Substitutions in a minibinder against the ferric uptake regulation protein

Target, the ferric uptake regulation protein from Pseudomonadota: MNELHDPSELKSMGLKATFPRLKILDIFRKAEIRHLSAEDVYRLLISENVDIGLATVYRVLTQFEQAGILSRSQFDNGKAVYELDDGDHHDHLVCSVCGKVVEFSDPEIEKRQSKVAKDNNFLLESHAMVLYGICGDCETRHRR

Starting minibinder, 64 residues: PMAEAMRIEQAAARYNPQFNEGMMALVVAEASADVPDEEDSDNADMFDRLRRVLARRYGLYGIQ

Predicted structure:
């Protein structure tokens, strides 16, 4: 389902619609890669010939995270990536070689997490899970 | 061409290998706290502010 880019969406989140904000929001809505770092956003803007500097990108991403438009994930390698916060909970796979991030959600893992919480007399409110490994492209490159 | 903010971030990471993009985001947020939303944040005054925050918060002096 395509979502229309509407300046009033920013206003409903308490943000004034500015050119950098609208363009960066458009980047996230159109990008084939769901998880983008600040440098990824900057490079995409350059590729579209849009004159928005990296410090401005960092500033907008922080503002969007604080407003709940984006969610931010910080990984062990110091990498920070952003993605649209659509309210769906996901977990992450991270390649330890190239840093590729893959979003996933598995109902059987969710069941097991709920069972663990129940067996320990916890009311499960949320979880965050990151799996570190080697992606297929990197694994293929390492095979001789 | 490399953006001045990217050069500053890379220099910080060379001085402190644990410096990362998350820390850079916090530096930018502090440096730009009083900047009007509509203003471009990629200018000489902002870059000086980034350097001052890096020095103050992380002890990273001499970042060019």
């Amino acid at each position: 389902m395509n979502e229309l880019h509407d300046p009033s969406e920013l206003k409903s989140m308490g943000l004034k619609a500015t050119f950098p904000r609208l363009k960066i929001l458009d980047i996230f809505r159109k990008a084939e890669i769901r998880h983008l770092s600040a440098e990824d956003v900057y490079r995409l803007l350059i590729s579209e010939n849009v004159d928005i500097g990296l410090a401005t990108v960092y500033r907008v991403l922080t503002q969007f995270e604080q407003a709940g438009i984006l969610s931010r994930s910080q990984f062990d390698n110091g990498k920070a990536v952003y993605e649209l916060d659509d309210g769906d909970h996901h977990d992450h796979l991270v390649c330890s070689v190239c840093g590729k991030v893959v979003e996933f959600s598995d109902p059987e893992i969710e069941k097991r997490q709920s069972k663990v919480a129940k067996d320990n007399n916890f009311l499960l409110e949320s979880h965050a899970m990151v799996l570190y490994g080697i992606c297929g492209d990197c694994e293929t490159r390492h095979r001789r | 061409p490399m953006a001045e903010a990217m050069r500053i971030e890379q220099a910080a990471a060379r001085y402190n290998p644990q410096f990362n993009e998350g820390m850079m985001a916090l530096v930018v947020a502090e440096a730009s706290a009083d900047v009007p939303d509509e203003e471009d944040s990629d200018n000489a005054d902002m870059f000086d502010r980034l350097r001052r925050v890096l020095a103050r918060r992380y002890g990273l002096y001499g970042i060019q």

The site centered on the target helix bearing L54, A55, T56, Y58 and R59, with target R21, E39, Y42 and G78 around it. The binder's first helix lay against target L54 and its neighbors, and its second helix crossed target Y58 and R59. An acidic binder loop then ran past target R59 and T56 to G53, just ahead of that helix.

All structures were computed, and each verdict on binding is a prediction from the modeled interface, not a measurement. Each round made a substitution in the template, meaning the best design so far, and was compared with it.

Round 1. V28A shortened a valine in the binder's second helix that rested against target Y58 and R59. The substitution was predicted to impair binding, and valine stayed. The variant could not be placed reliably on the target. Alanine lacks valine's branching methyl groups, so it probably left a gap beside the tyrosine ring and the arginine's hydrocarbon stem.

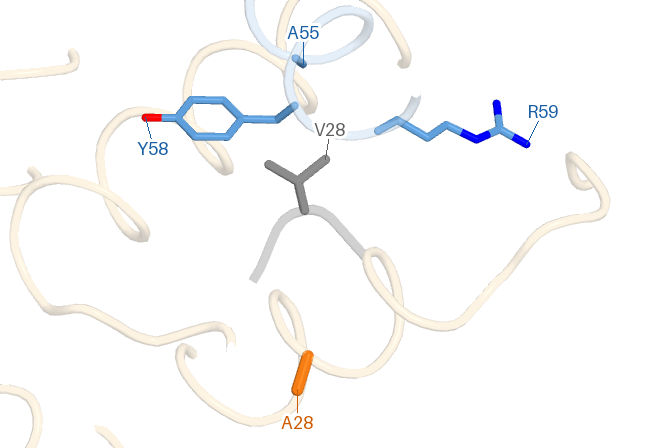
Binder substitution V28A, with the old side chain in gray, the new one in orange, and target A55, Y58 and R59 in blue. The close-ups each come from a single predicted structure, whose polar contacts are dashed; the discussion ignores those that don't recur across predictions.

Round 2. N20L put leucine in place of a binder loop asparagine that touched target G78. This was predicted to impair binding and was dropped. No dependable bound structure emerged. Asparagine adopts turn geometries that leucine favors less, so the cost may have lain in the shape of the loop leading into the second helix.

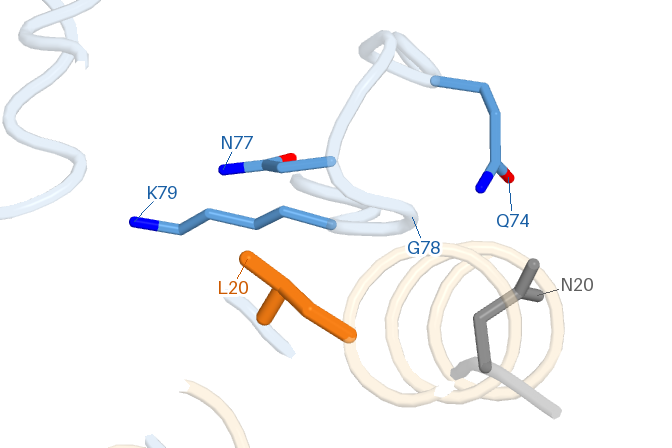
Binder substitution N20L beside target Q74, N77, G78 and K79.

Round 3. V35A trimmed a binder loop valine that lay against target R59 and hydrogen-bonded to it through the backbone. The prediction was impaired binding, and the template kept V35. The variant's position on the target was uncertain. Since alanine offers the same backbone groups, the loss more likely began with the side chain, which may have steadied the loop against the arginine.

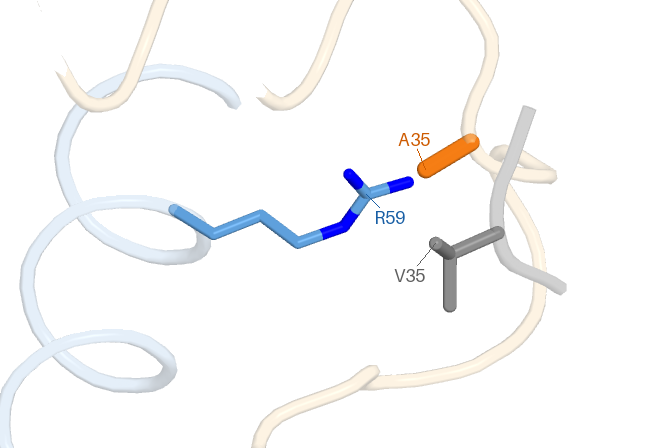
Binder substitution V35A with target R59.

Round 4. D42P replaced a binder loop aspartate that sat against target G53 and A55, hydrogen-bonding to the backbone of target L54, A55 and T56 and to the T56 side chain. Proline was predicted to impair binding and was not kept. The modeled complex was too uncertain to read. The first turn of a helix exposes backbone NH groups that a carboxylate can cap, and proline's side chain presumably could not take over that role.

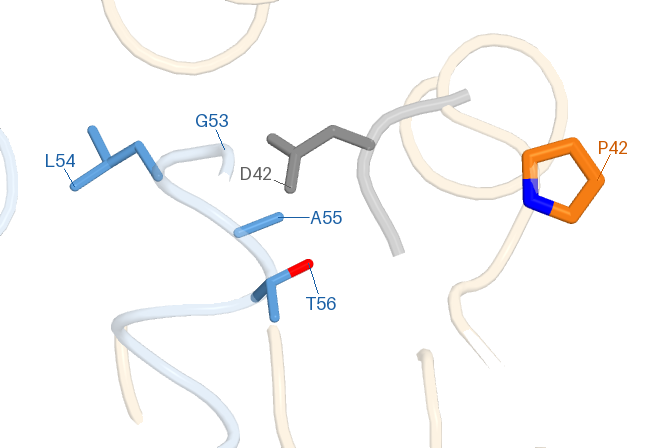
Binder substitution D42P near target G53, L54, A55 and T56.

Round 5. S41N enlarged a binder loop serine that contacted target A55 and T56, with a backbone hydrogen bond to T56 and a side-chain bond to target R59. Predicted binding was essentially unchanged, so serine remained. Asparagine reproduced these contacts, suggesting that another neutral polar group could do the same job without adding anything.

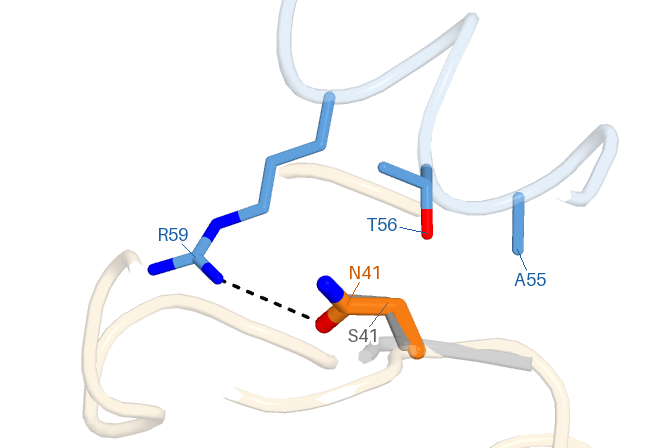
Binder substitution S41N with target A55, T56 and R59.

Round 6. S32Q lengthened a serine in the binder's second helix that lay against target R59. It was predicted to impair binding and was set aside. There was no trustworthy arrangement from which to read new contacts. One possibility is that glutamine crowded the arginine, which binder V28, V35 and D37 already surrounded.

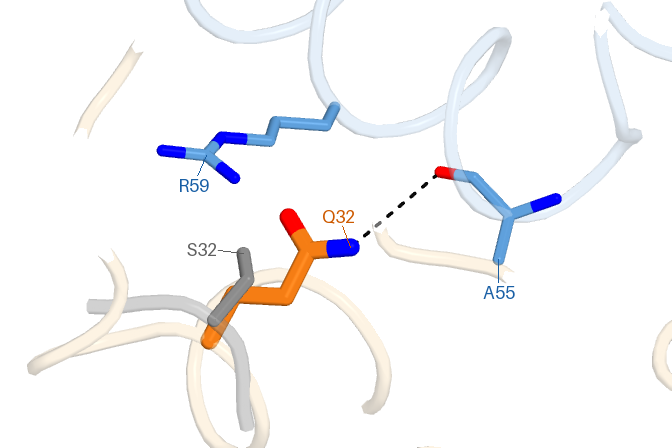
Binder substitution S32Q beside target A55 and R59.

Round 7. S41Q placed glutamine at the binder serine that touched target A55 and T56 and hydrogen-bonded to T56 and R59. Binding was predicted to stay about level, and the template was unchanged. Glutamine kept the bond to R59 and leaned against all three residues, but the backbone bond to T56 disappeared. The added contact and the lost bond may have offset each other.

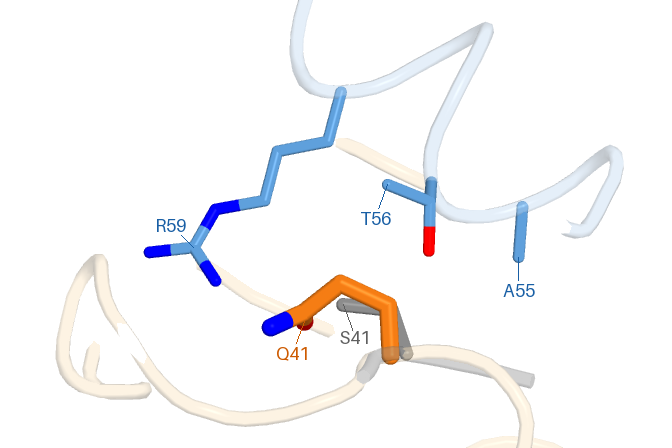
Binder substitution S41Q near target A55, T56 and R59.

Round 8. E21W exchanged a glutamate in the binder's second helix, close to the likewise negative target E39, for tryptophan. The change was predicted to impair binding and was discarded. The variant had no well-defined placement. Any relief from removing the charge was probably outweighed by the difficulty of fitting a large, rigid ring there.

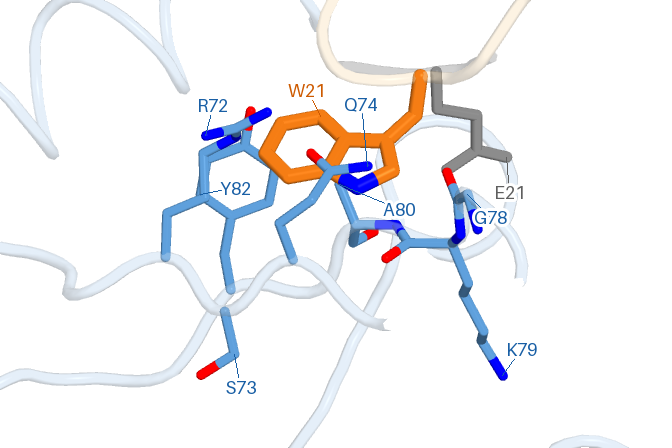
Binder substitution E21W with target residues including R72, Q74, A80 and Y82.

Round 9. D42N turned the binder aspartate capping target L54, A55 and T56 into its neutral amide. Asparagine was predicted to impair binding, so aspartate stayed. No reliable contacts could be assigned. Because the two side chains are nearly the same size, the result suggested that the charged carboxylate mattered, both as a hydrogen-bond acceptor and as a partner for the partially positive end of the helix.

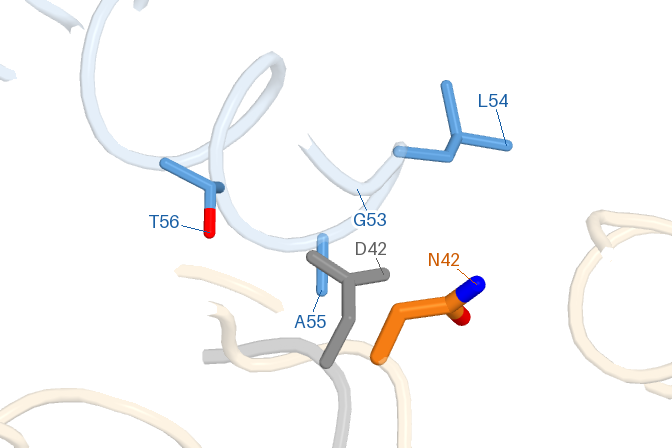
Binder substitution D42N beside target G53, L54, A55 and T56.

Round 10. E21S put a small, neutral side chain in place of the binder glutamate near target E39. It was predicted to improve binding, and the variant became the template. Serine settled against target Y58, and the pairing of like charges at this position was gone. Read alongside E21W, this suggested that removing the charge helped provided the replacement was compact enough to fit.

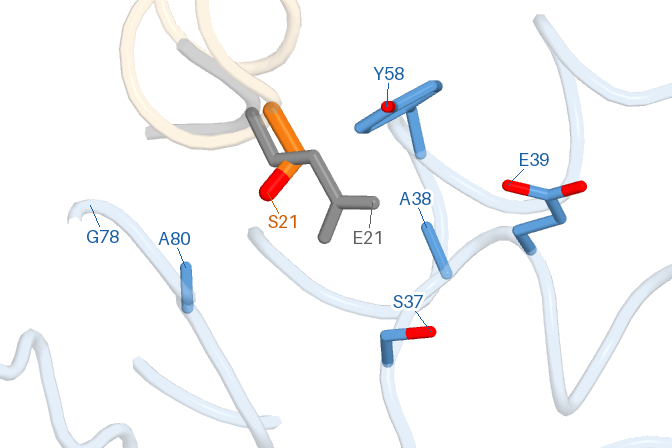
Binder substitution E21S with target residues including E39, Y58 and A80.

Round 11. A25R introduced arginine at an alanine in the binder's second helix that rested on target Y58. Relative to the new template, it was predicted to impair binding and was not carried forward. Arginine still touched Y58 but brought its positive charge close to target R72. Elsewhere, binder S32 and the backbone of binder E39 gained hydrogen bonds to target R59. Repulsion from R72 plausibly outweighed those gains.

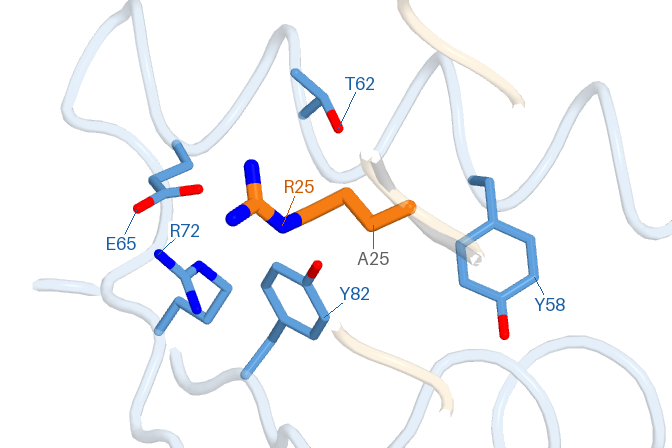
Binder substitution A25R near target Y58, T62, E65, R72 and Y82.

Round 12. D40F swapped a binder loop aspartate, hydrogen-bonded to target T56, for phenylalanine. The substitution was predicted to improve binding and joined E21S in the template. The ring lay across target A55, T56 and R59. Contacts with R59 also shifted: binder S32 traded its packing for backbone and side-chain hydrogen bonds, binder V35 lost its packing, and binder P36 lost its backbone bond. Covering this helix face with a nonpolar ring was probably worth more than the aspartate's hydrogen bond, though the rearrangement may have contributed.

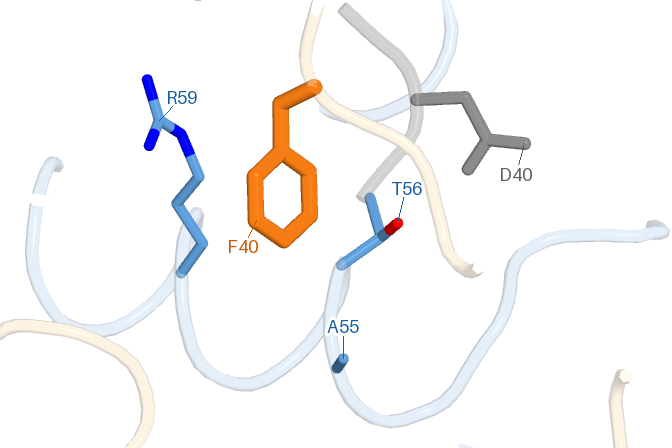
Binder substitution D40F with target A55, T56 and R59.

Round 13. D42F brought phenylalanine to the binder aspartate that touched target G53 and A55 and bonded to the backbone of L54 through T56. This was predicted to impair binding severely, and D42 was retained. No credible bound arrangement was obtained. The ring could not replace the capping bonds and was probably too bulky as well. Like proline and asparagine, it lacked the carboxylate that this spot appeared to favor.

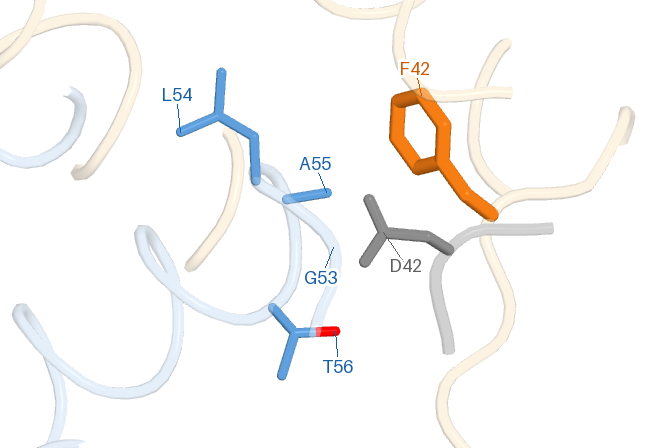
Binder substitution D42F near target G53, L54, A55 and T56.

Round 14. E9N shortened and neutralized a glutamate in the binder's first helix that lay against target Y58 and hydrogen-bonded to it. Impaired binding was predicted, so the template kept E9. Asparagine only grazed target E39 and Y58, and binder S21 lost its own contact with Y58. The shorter side chain likely lacked the reach to hold the tyrosine.

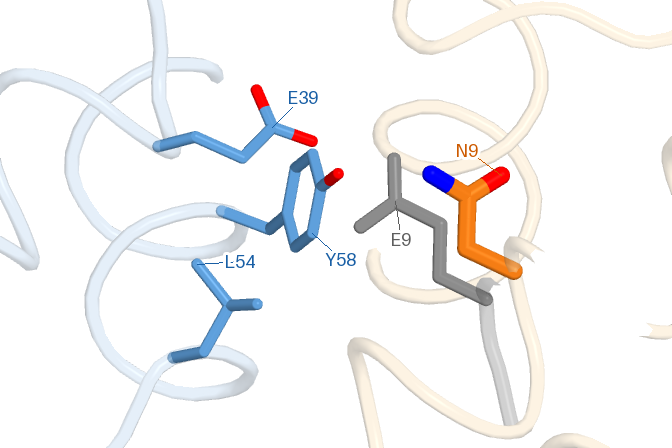
Binder substitution E9N beside target E39, L54 and Y58.

Round 15. A3D added a carboxylate in the binder's N-terminal loop, where the template's alanine only brushed target Y42. It was predicted to improve binding and was taken into the template. Aspartate fitted against target Y42 and L54 and hydrogen-bonded to the L54 backbone, while binder E38 lost its salt bridge to target K16. Further anchoring at the start of the target helix apparently counted for more than that ion pair.

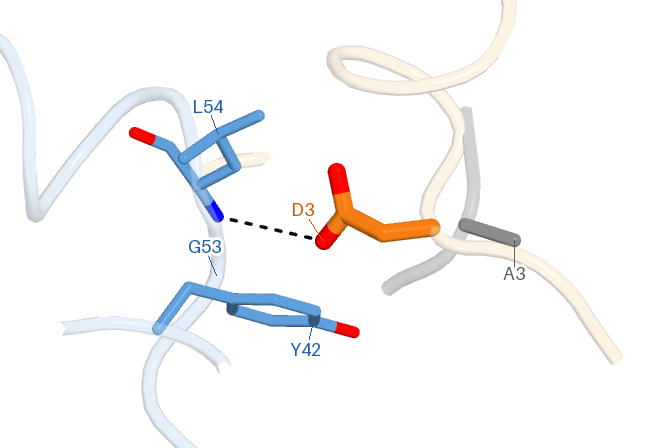
Binder substitution A3D with target Y42, G53 and L54.

Round 16. Q18G removed the side chain of a binder loop glutamine that had no lasting contact with the target. Predicted binding was about the same, and glutamine stayed. Glycine made no consistent contact either, so the position probably contributed little to the interface.

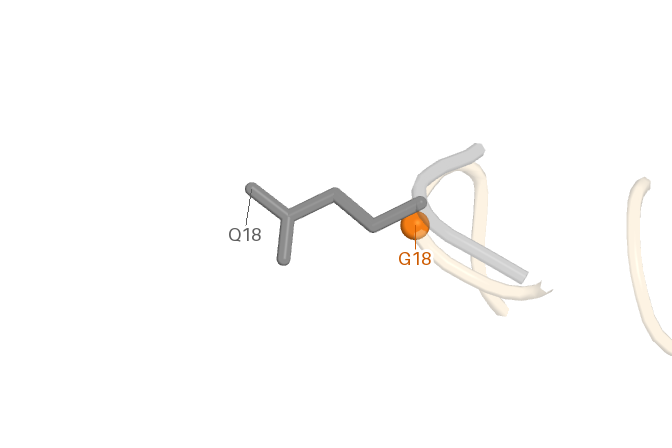
Binder substitution Q18G, with no target residue near enough to be drawn.

The best design combined A3D, E21S and D40F. It was predicted to bind far better than the starting design, and its interface was modeled with confidence.

Final sequence: PMDEAMRIEQAAARYNPQFNSGMMALVVAEASADVPDEEFSDNADMFDRLRRVLARRYGLYGIQ

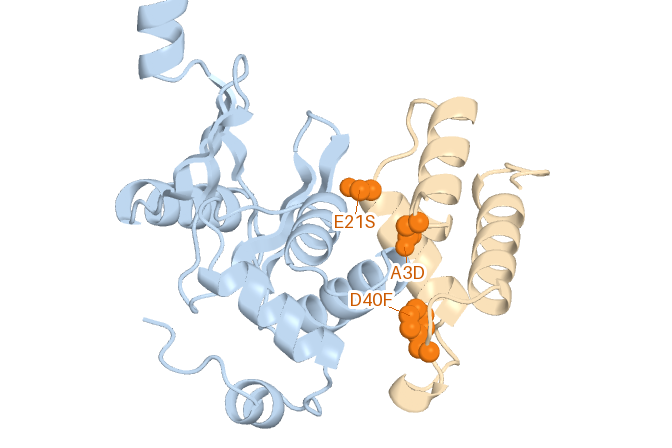
The whole final complex, with the target in pale blue, the binder in pale orange, and the side chains that differ from the start as orange spheres.

The predictions favored a binder that engaged both the start and the exposed face of the target helix beginning at L54. At its start they favored aspartate at binder positions 42 and 3, accepting hydrogen bonds from the target backbone. Along its face they favored phenylalanine at binder position 40 and valine at 28. Target Y58 was also held by binder M24, the long polar E9, and the compact A25 and S21, the last of which bonded to the backbone of target A80 in the final model. Target R59 suited a small serine at binder position 32 and valine at 35. Binder D37 formed salt bridges with target R21 and R59, and binder A5 and M6 covered target L54, although these three residues and M24 were never varied.

The substitutions tried at binder positions 18 and 41 made little predicted difference. Elsewhere in the binder, the predictions disfavored replacing D42, even with its amide; shortening E9, V28 or V35; putting leucine at 20; adding bulk at 21 or 32; and placing a positive charge at 25, next to target R72.